The target is KdsC, a 3-deoxy-D-manno-octulosonate 8-phosphate phosphatase from Pseudomonadota.

Target sequence: MPYNPLDTLPAEVRTRASRIRLACFDVDGTLTDGQLYYDHLGNESKAYFVQDGLGLKLIQRHGIVPVIITARDSASAARRGADLKIQTHVGVRDKLALLNQLCQREGIALDQVAFIGDDLPDITCLRVVGLAVAPADAHPWVAQSVHWQTPAGGGRGAARQLCDVLLAAGGHLEDVLAGVQP

Starting nanobody, numbered sequentially along the chain: QVQLVESGGGMVQPGGSLRLSCAASGFTFSEDAMHWVRRAPGKGPEWVSTISASGRNTYYADSVKGRFTISRDNAKNTLYLQMNSLKPEDTALYYCAKHDGGGIGDVDGLEYWGQGTQVTVSS

A model of the two together, with the target as the first chain:
Amino acid sequence: MPYNPLDTLPAEVRTRASRIRLACFDVDGTLTDGQLYYDHLGNESKAYFVQDGLGLKLIQRHGIVPVIITARDSASAARRGADLKIQTHVGVRDKLALLNQLCQREGIALDQVAFIGDDLPDITCLRVVGLAVAPADAHPWVAQSVHWQTPAGGGRGAARQLCDVLLAAGGHLEDVLAGVQP
Amino acid sequence: QVQLVESGGGMVQPGGSLRLSCAASGFTFSEDAMHWVRRAPGKGPEWVSTISASGRNTYYADSVKGRFTISRDNAKNTLYLQMNSLKPEDTALYYCAKHDGGGIGDVDGLEYWGQGTQVTVSS
């Protein structure tokens, strides 16, 4: 069976996904597995999943604005975003206020925003966006508050699966597959 | 005070081209998405196109895709609409509008418009 991201989604989730013009990605527990690696000097490192990076670039190429958002002042998140050339906001104290500002800048409403996050700091955004998403291993209080929980966990393809759904629901799947063939 | 002044309209034959401009003042132009909206004779407002604050993302109504190009120059606080392959159906009063919280294509509730510039396409 060919992979089709939409095959297992409820019709309501597919409809929500088709409206999305901007997709927000939390970092810890979403683009990463949620682990923080400290050394004895207090330096922090994280591991990012390569397939998520391609997913973010693919939605960007097809007119869906990807945004990386984190409450942590994370040098690695800033570097990851810069390497991907994707808008990145670190040290965000009020994610909902930022979300409203992004909507103003893009000329969209909150019902055209997708947000994927894994824990309580994301709940205010998850309650108001057009497509609320959580990774498989999100905290249960968050998981019960979303429209769709991805089969993959954070840092293991959750973000990629959202990107695949957005591309398919937006009618871009054939163009994406054709772009990899000479 | 928000001011939007459209210009560049006129009469043109079918298949012709026009370039509309919108001079903006009274707000930080580079922070807001902008829209073009048109009103044909006897009809209500119709969304034409949207451009993000940075100019990176553009959206078009199906009726104008491939023929119209929206752009902006944030250094000059100016919005543009290049209209090619014009049809009689494009005859309308064209307005630029500042985004105010609605979705793409939503013209209801737009508070900040210009006076409009007339585009007439006839043989």

Every structure and binding outcome here is a computed prediction, not a measurement.

Round 1. What is predicted to happen to binding in the H99V variant?

Prediction: It likely goes down from the starting design. The binder's H99, in CDR3, rests against target Q104, G107 and I108 and makes a backbone hydrogen bond to Q104. With valine, the model finds no reliable placement for the nanobody. A short, branched side chain probably cannot stand in for the flat, polar histidine ring.

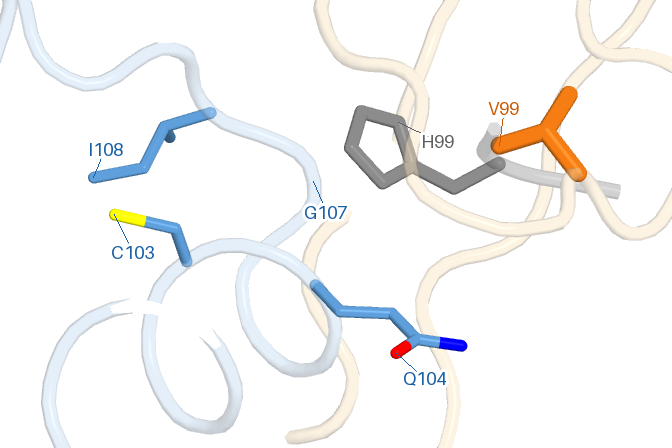
H99V is shown with the old side chain in gray, the new one in orange, and target C103, Q104, G107 and I108 in blue. In every panel, a dashed line is a polar contact in that particular model; the description keeps to bonds found in a majority of the models.

Round 2. Is the G101Y variant expected to bind worse than the best design so far?

Prediction: Yes, worse. The binder's G101, also in CDR3, only grazes target Q104, I108 and A109, and the tyrosine variant has no dependable bound structure. The ring may lack room, or the loop may need glycine's flexibility.

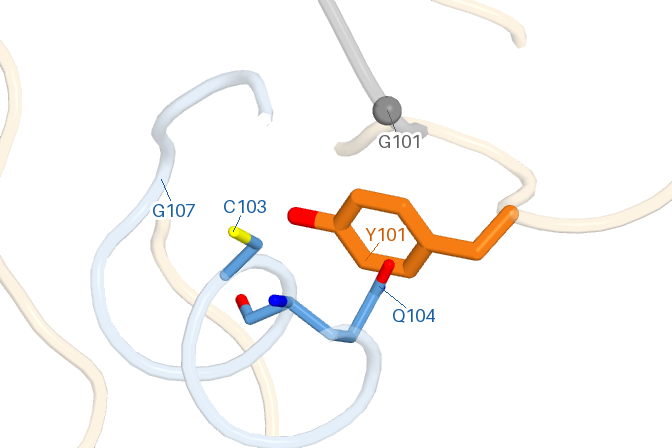
G101Y is laid onto the earlier design's pose, beside target C103, Q104 and G107.

Round 3. Does G103A make this binder stickier to the target in the model?

Prediction: No, about equally sticky, so the starting design stays. The binder's G103, in CDR3, brushes target G107, I108, A109 and Q112. Alanine keeps these faint contacts except the one with I108, while binder Y59 comes to rest against target R21. An added methyl group seems to be tolerated without any net benefit.

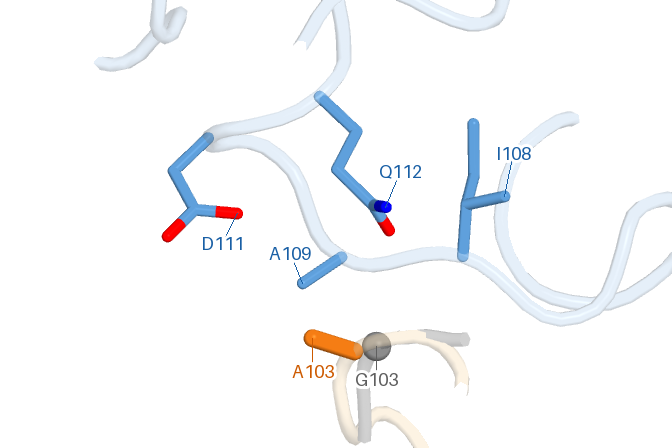
G103A is shown with target I108, A109, D111 and Q112.

Round 4. Is the S54K variant predicted to be the better binder here?

Prediction: No, predicted worse. The binder's S54, in CDR2, lies just within reach of target R105, and with lysine the binding mode becomes uncertain. One plausible cause is repulsion between the new positive charge and that arginine.

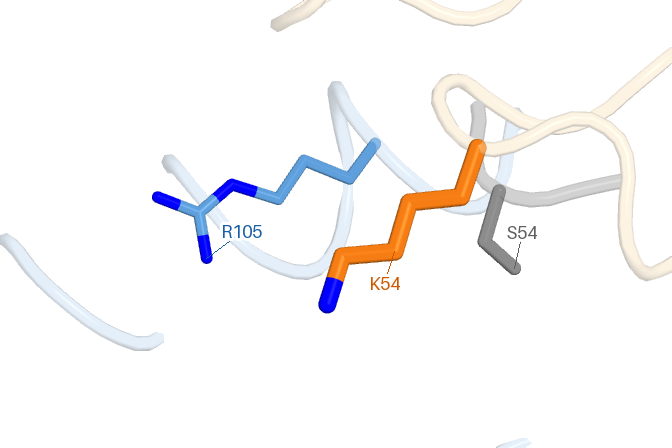
S54K is shown with target R105.

Round 5. What happens to modelled binding in the N57R variant?

Prediction: It likely goes up. The binder's N57, in CDR2, forms a hydrogen bond with target E106. Arginine makes a salt bridge with the same glutamate and also lies against V65, on a target strand. Elsewhere, binder G102 gains a backbone-to-backbone hydrogen bond with target A109. A long, positive side chain appears to suit a spot where an acid sits near a hydrophobic residue. N57R is carried forward.

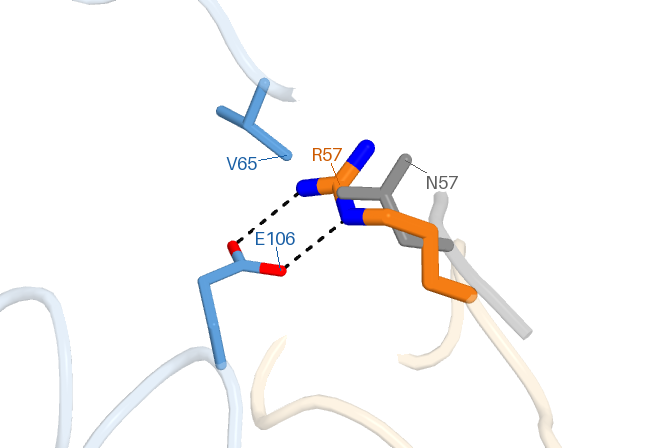
N57R is shown with target V65 and E106.

Round 6. Is the D100G variant predicted to bind worse than the best design so far?

Prediction: No, it is expected to bind better. Neither aspartate nor glycine at this CDR3 position keeps up any contact with the target, so the contacts do not explain the gain. Losing a charge or freeing the backbone might help the loop settle. D100G joins N57R in the best design so far.

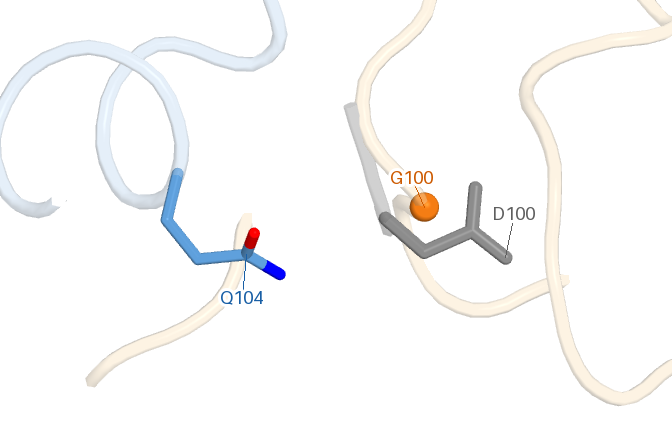
D100G is shown with target Q104.

Round 7. Is H99Y expected to make this binder stickier to the target?

Prediction: No, far less sticky. In the best design so far, binder H99 keeps its earlier contacts with target Q104, G107 and I108, and also forms a hydrogen bond with the I108 backbone. The tyrosine variant cannot be placed with confidence. Tyrosine offers a ring too, but it is larger and its polar group sits farther out, which may spoil the fit.

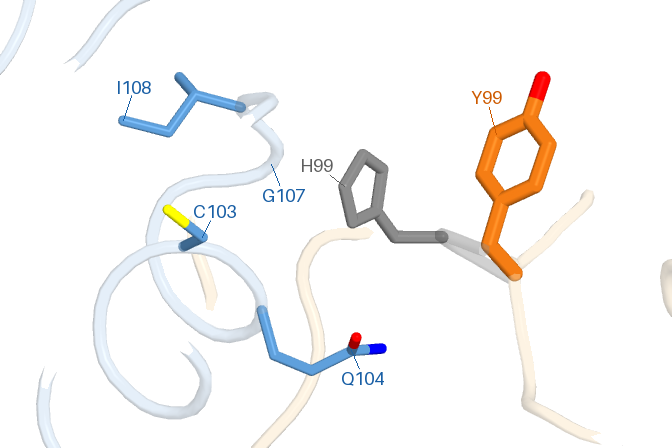
H99Y is laid onto the earlier design's pose, beside target C103, Q104, G107 and I108.

Round 8. Is the G101P variant predicted to be the better binder here?

Prediction: No, predicted far worse. Binder G101 has only glancing contact with target I108 and A109, yet proline leaves no convincing model of the complex. Proline restricts the backbone and removes its amide hydrogen. Since tyrosine also loses here, CDR3 probably needs the small size or backbone freedom of glycine.

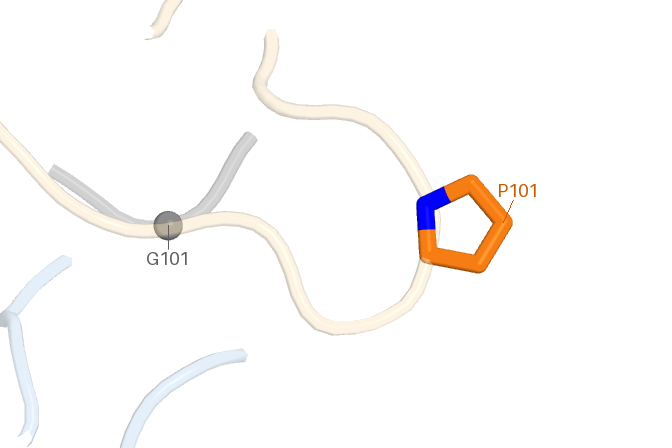
G101P is laid onto the earlier design's pose, with no target residue close enough to be drawn.

Round 9. What is predicted to happen to binding in the H99Q variant?

Prediction: It likely drops sharply. Binder H99 fits against target Q104, G107 and I108, whereas the glutamine variant has no well-defined position on the target. Glutamine can mimic some of histidine's hydrogen bonding, so the loss suggests that polarity is not enough and the compact ring matters.

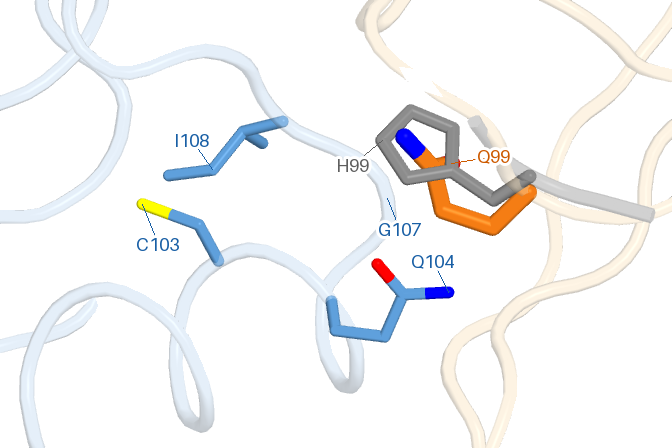
H99Q is shown with target C103, Q104, G107 and I108.

Round 10. Is the D32Y variant expected to bind worse than the best design so far?

Prediction: No, it is predicted to bind far better. The binder's D32, in CDR1, touches target Q104 and forms a hydrogen bond with it. Tyrosine lies against Q104 without that bond. Meanwhile, binder E31 gains a backbone hydrogen bond to Q104 and binder H99 loses its own. A broad ring may cover the glutamine better, while avoiding the cost of partly burying a charge. D32Y is kept alongside N57R and D100G.

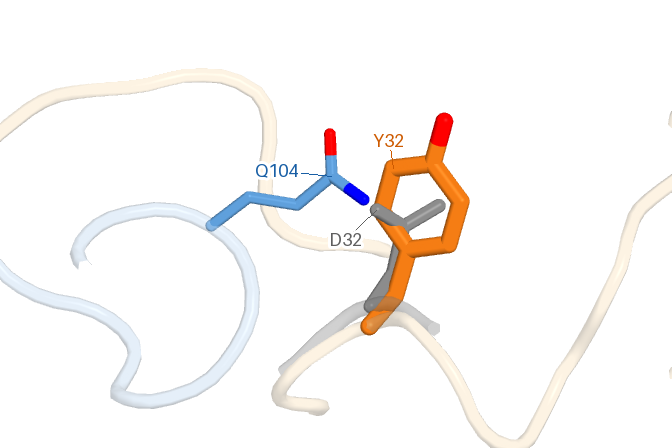
D32Y is shown with target Q104.

Round 11. Does I104G make this binder stickier to the target in the model?

Prediction: No, much less sticky. The binder's I104, in CDR3, presses against target I108 and makes a backbone hydrogen bond to target Q112. Glycine loses both interactions and merely skims target G107 and Q112. The isoleucine likely supplies a hydrophobic anchor that also holds the backbone in position.

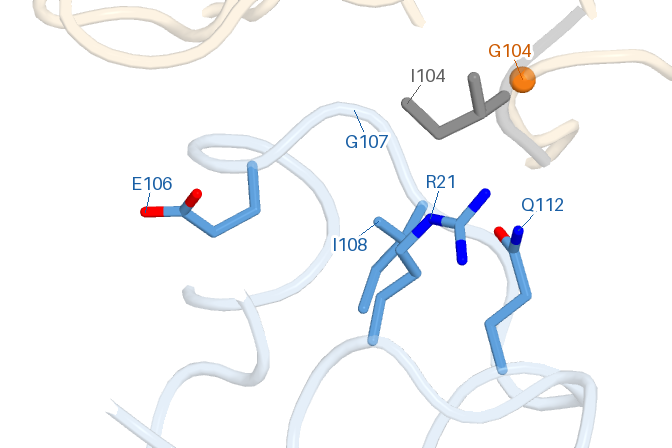
I104G is shown with target R21, E106, G107, I108 and Q112.

Round 12. Is the G103I variant predicted to be the better binder here?

Prediction: No, predicted far worse. Binder G103 sits lightly along the target loop at G107, I108, A109 and Q112, and isoleucine yields no trustworthy bound arrangement. The space that accepts alanine is probably too small for a bulky, branched side chain.

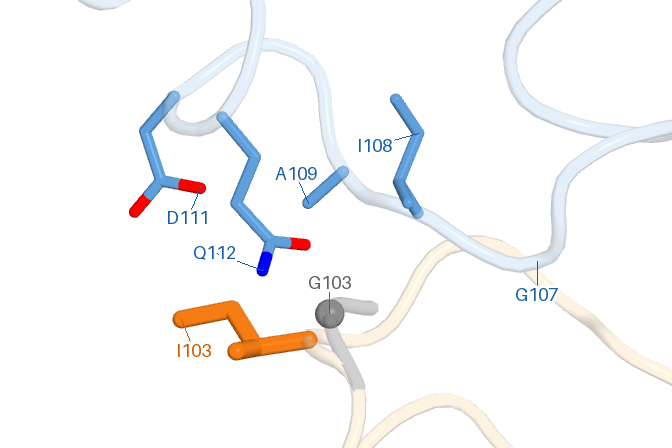
G103I is shown with target G107, I108, A109, D111 and Q112.

Round 13. What happens to modelled binding in the G103L variant?

Prediction: It likely falls steeply. Where the binder's glycine brushes that same target loop, leucine leaves the model unsure how the proteins meet. Leucine branches farther from the backbone than isoleucine does, so their shared loss points to size more than to branching position.

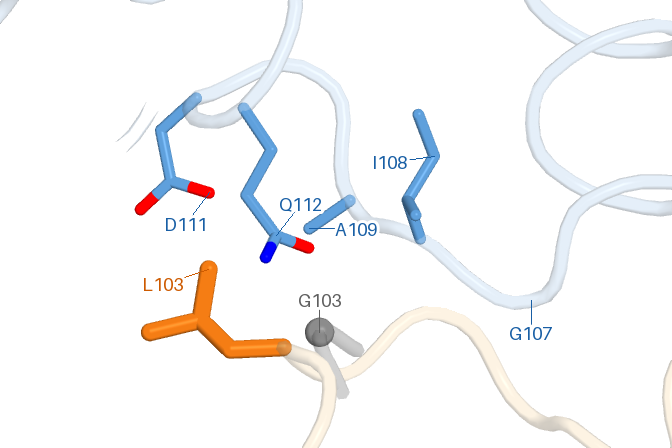
G103L is shown with target G107, I108, A109, D111 and Q112.

Round 14. Is the A53G variant predicted to bind worse than the best design so far?

Prediction: Yes, worse. The binder's A53, in CDR2, nestles against target R105, and their backbones share a hydrogen bond. Glycine keeps the bond but loses the packing. This suggests that even a single methyl group contributes here, though a looser loop could also play a part.

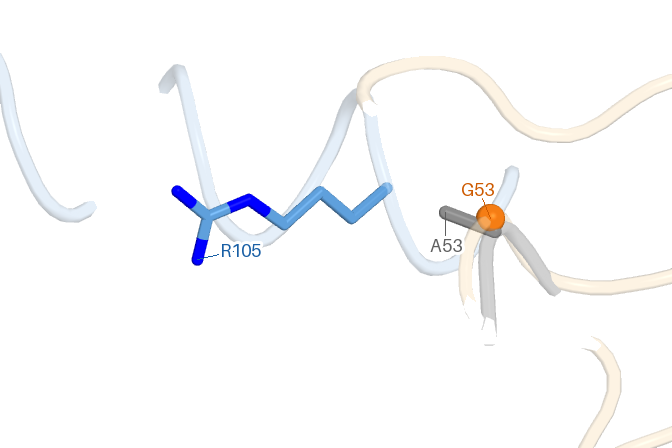
A53G is shown with target R105.

Round 15. Is H35Y expected to make this binder stickier to the target?

Prediction: No, less sticky. The binder's H35, in CDR1, hardly reaches target G107. Tyrosine forms a hydrogen bond with the G107 backbone, and the backbone of binder I104 gains one there too. These added contacts do not explain the loss. The larger ring might carry a cost within the nanobody itself.

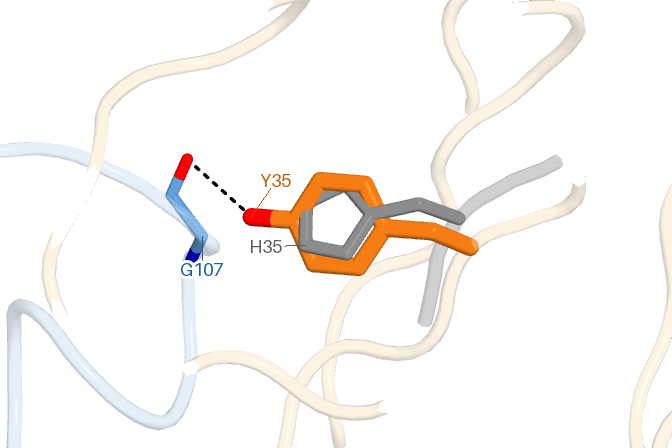
H35Y is shown with target G107.

Round 16. Is the H99L variant predicted to be the better binder here?

Prediction: No, predicted far worse. In the best design so far, binder H99 rests on target Q104 and G107, while leucine makes only slight contact with target C103. The nanobody shifts on the target, and binder I104 loses its packing against target I108. Together with the valine, tyrosine and glutamine results, this suggests that histidine's particular shape and polarity help seat CDR3.

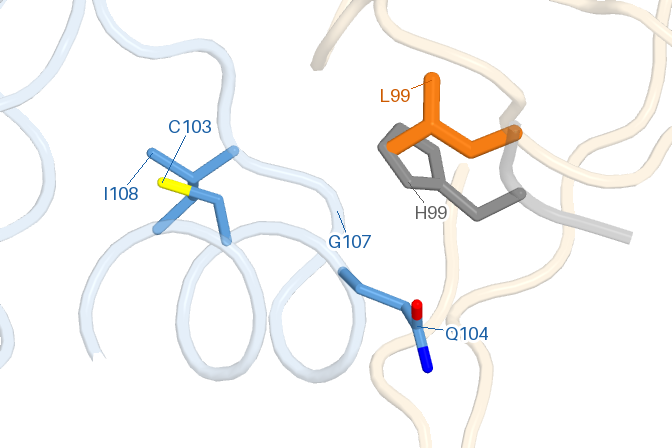
H99L is shown with target C103, Q104, G107 and I108.

Which design comes out best overall?

It is D32Y+N57R+D100G, which is predicted to bind far better than the starting design. Confidence in its modelled interface is moderate.

Final sequence: QVQLVESGGGMVQPGGSLRLSCAASGFTFSEYAMHWVRRAPGKGPEWVSTISASGRRTYYADSVKGRFTISRDNAKNTLYLQMNSLKPEDTALYYCAKHGGGGIGDVDGLEYWGQGTQVTVSS

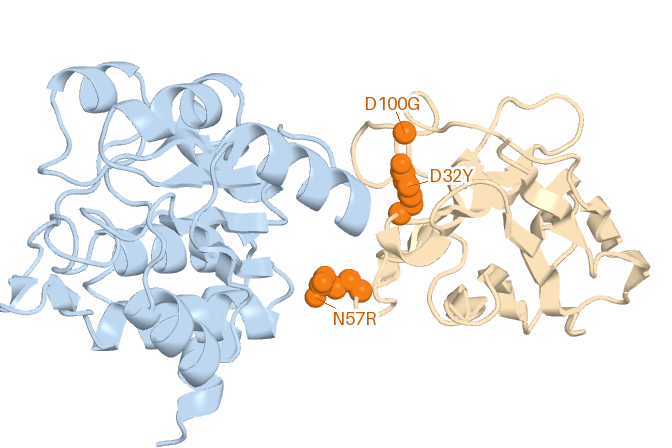
The whole final complex is shown with the target in pale blue, the binder in pale orange, and the replacements D32Y+N57R+D100G as orange spheres.

What does this target want from a binder?

The predictions favor a binder that grips the target's helix end at Q104, R105 and E106, along with the loop that follows. In CDR1, they favor tyrosine over aspartate at position 32, lying against target Q104, with backbone hydrogen bonds to that residue from binder E31 and A33. Target R105 takes a salt bridge from the acidic binder E31, plus a backbone hydrogen bond and close contact from the small binder A53. Target E106 is met by binder S52 and by a long, positive arginine at binder position 57, which also reaches target V65.

In CDR3, the predictions favor histidine at 99 against target Q104 and G107, and a hydrophobic isoleucine at 104 against target I108. Between them they favor small residues: glycine at 100 and 101, and glycine or alanine at 103. Backbone hydrogen bonds tie binder G102 to target A109 and binder I104 to target Q112.

In the binder, the predictions argue against replacing H99, placing tyrosine or proline at 101, adding bulk beyond alanine at 103, or trimming A53 or I104 to glycine. They also disfavor lysine at 54, beside target R105, and tyrosine at 35, despite the extra hydrogen bonds it brings.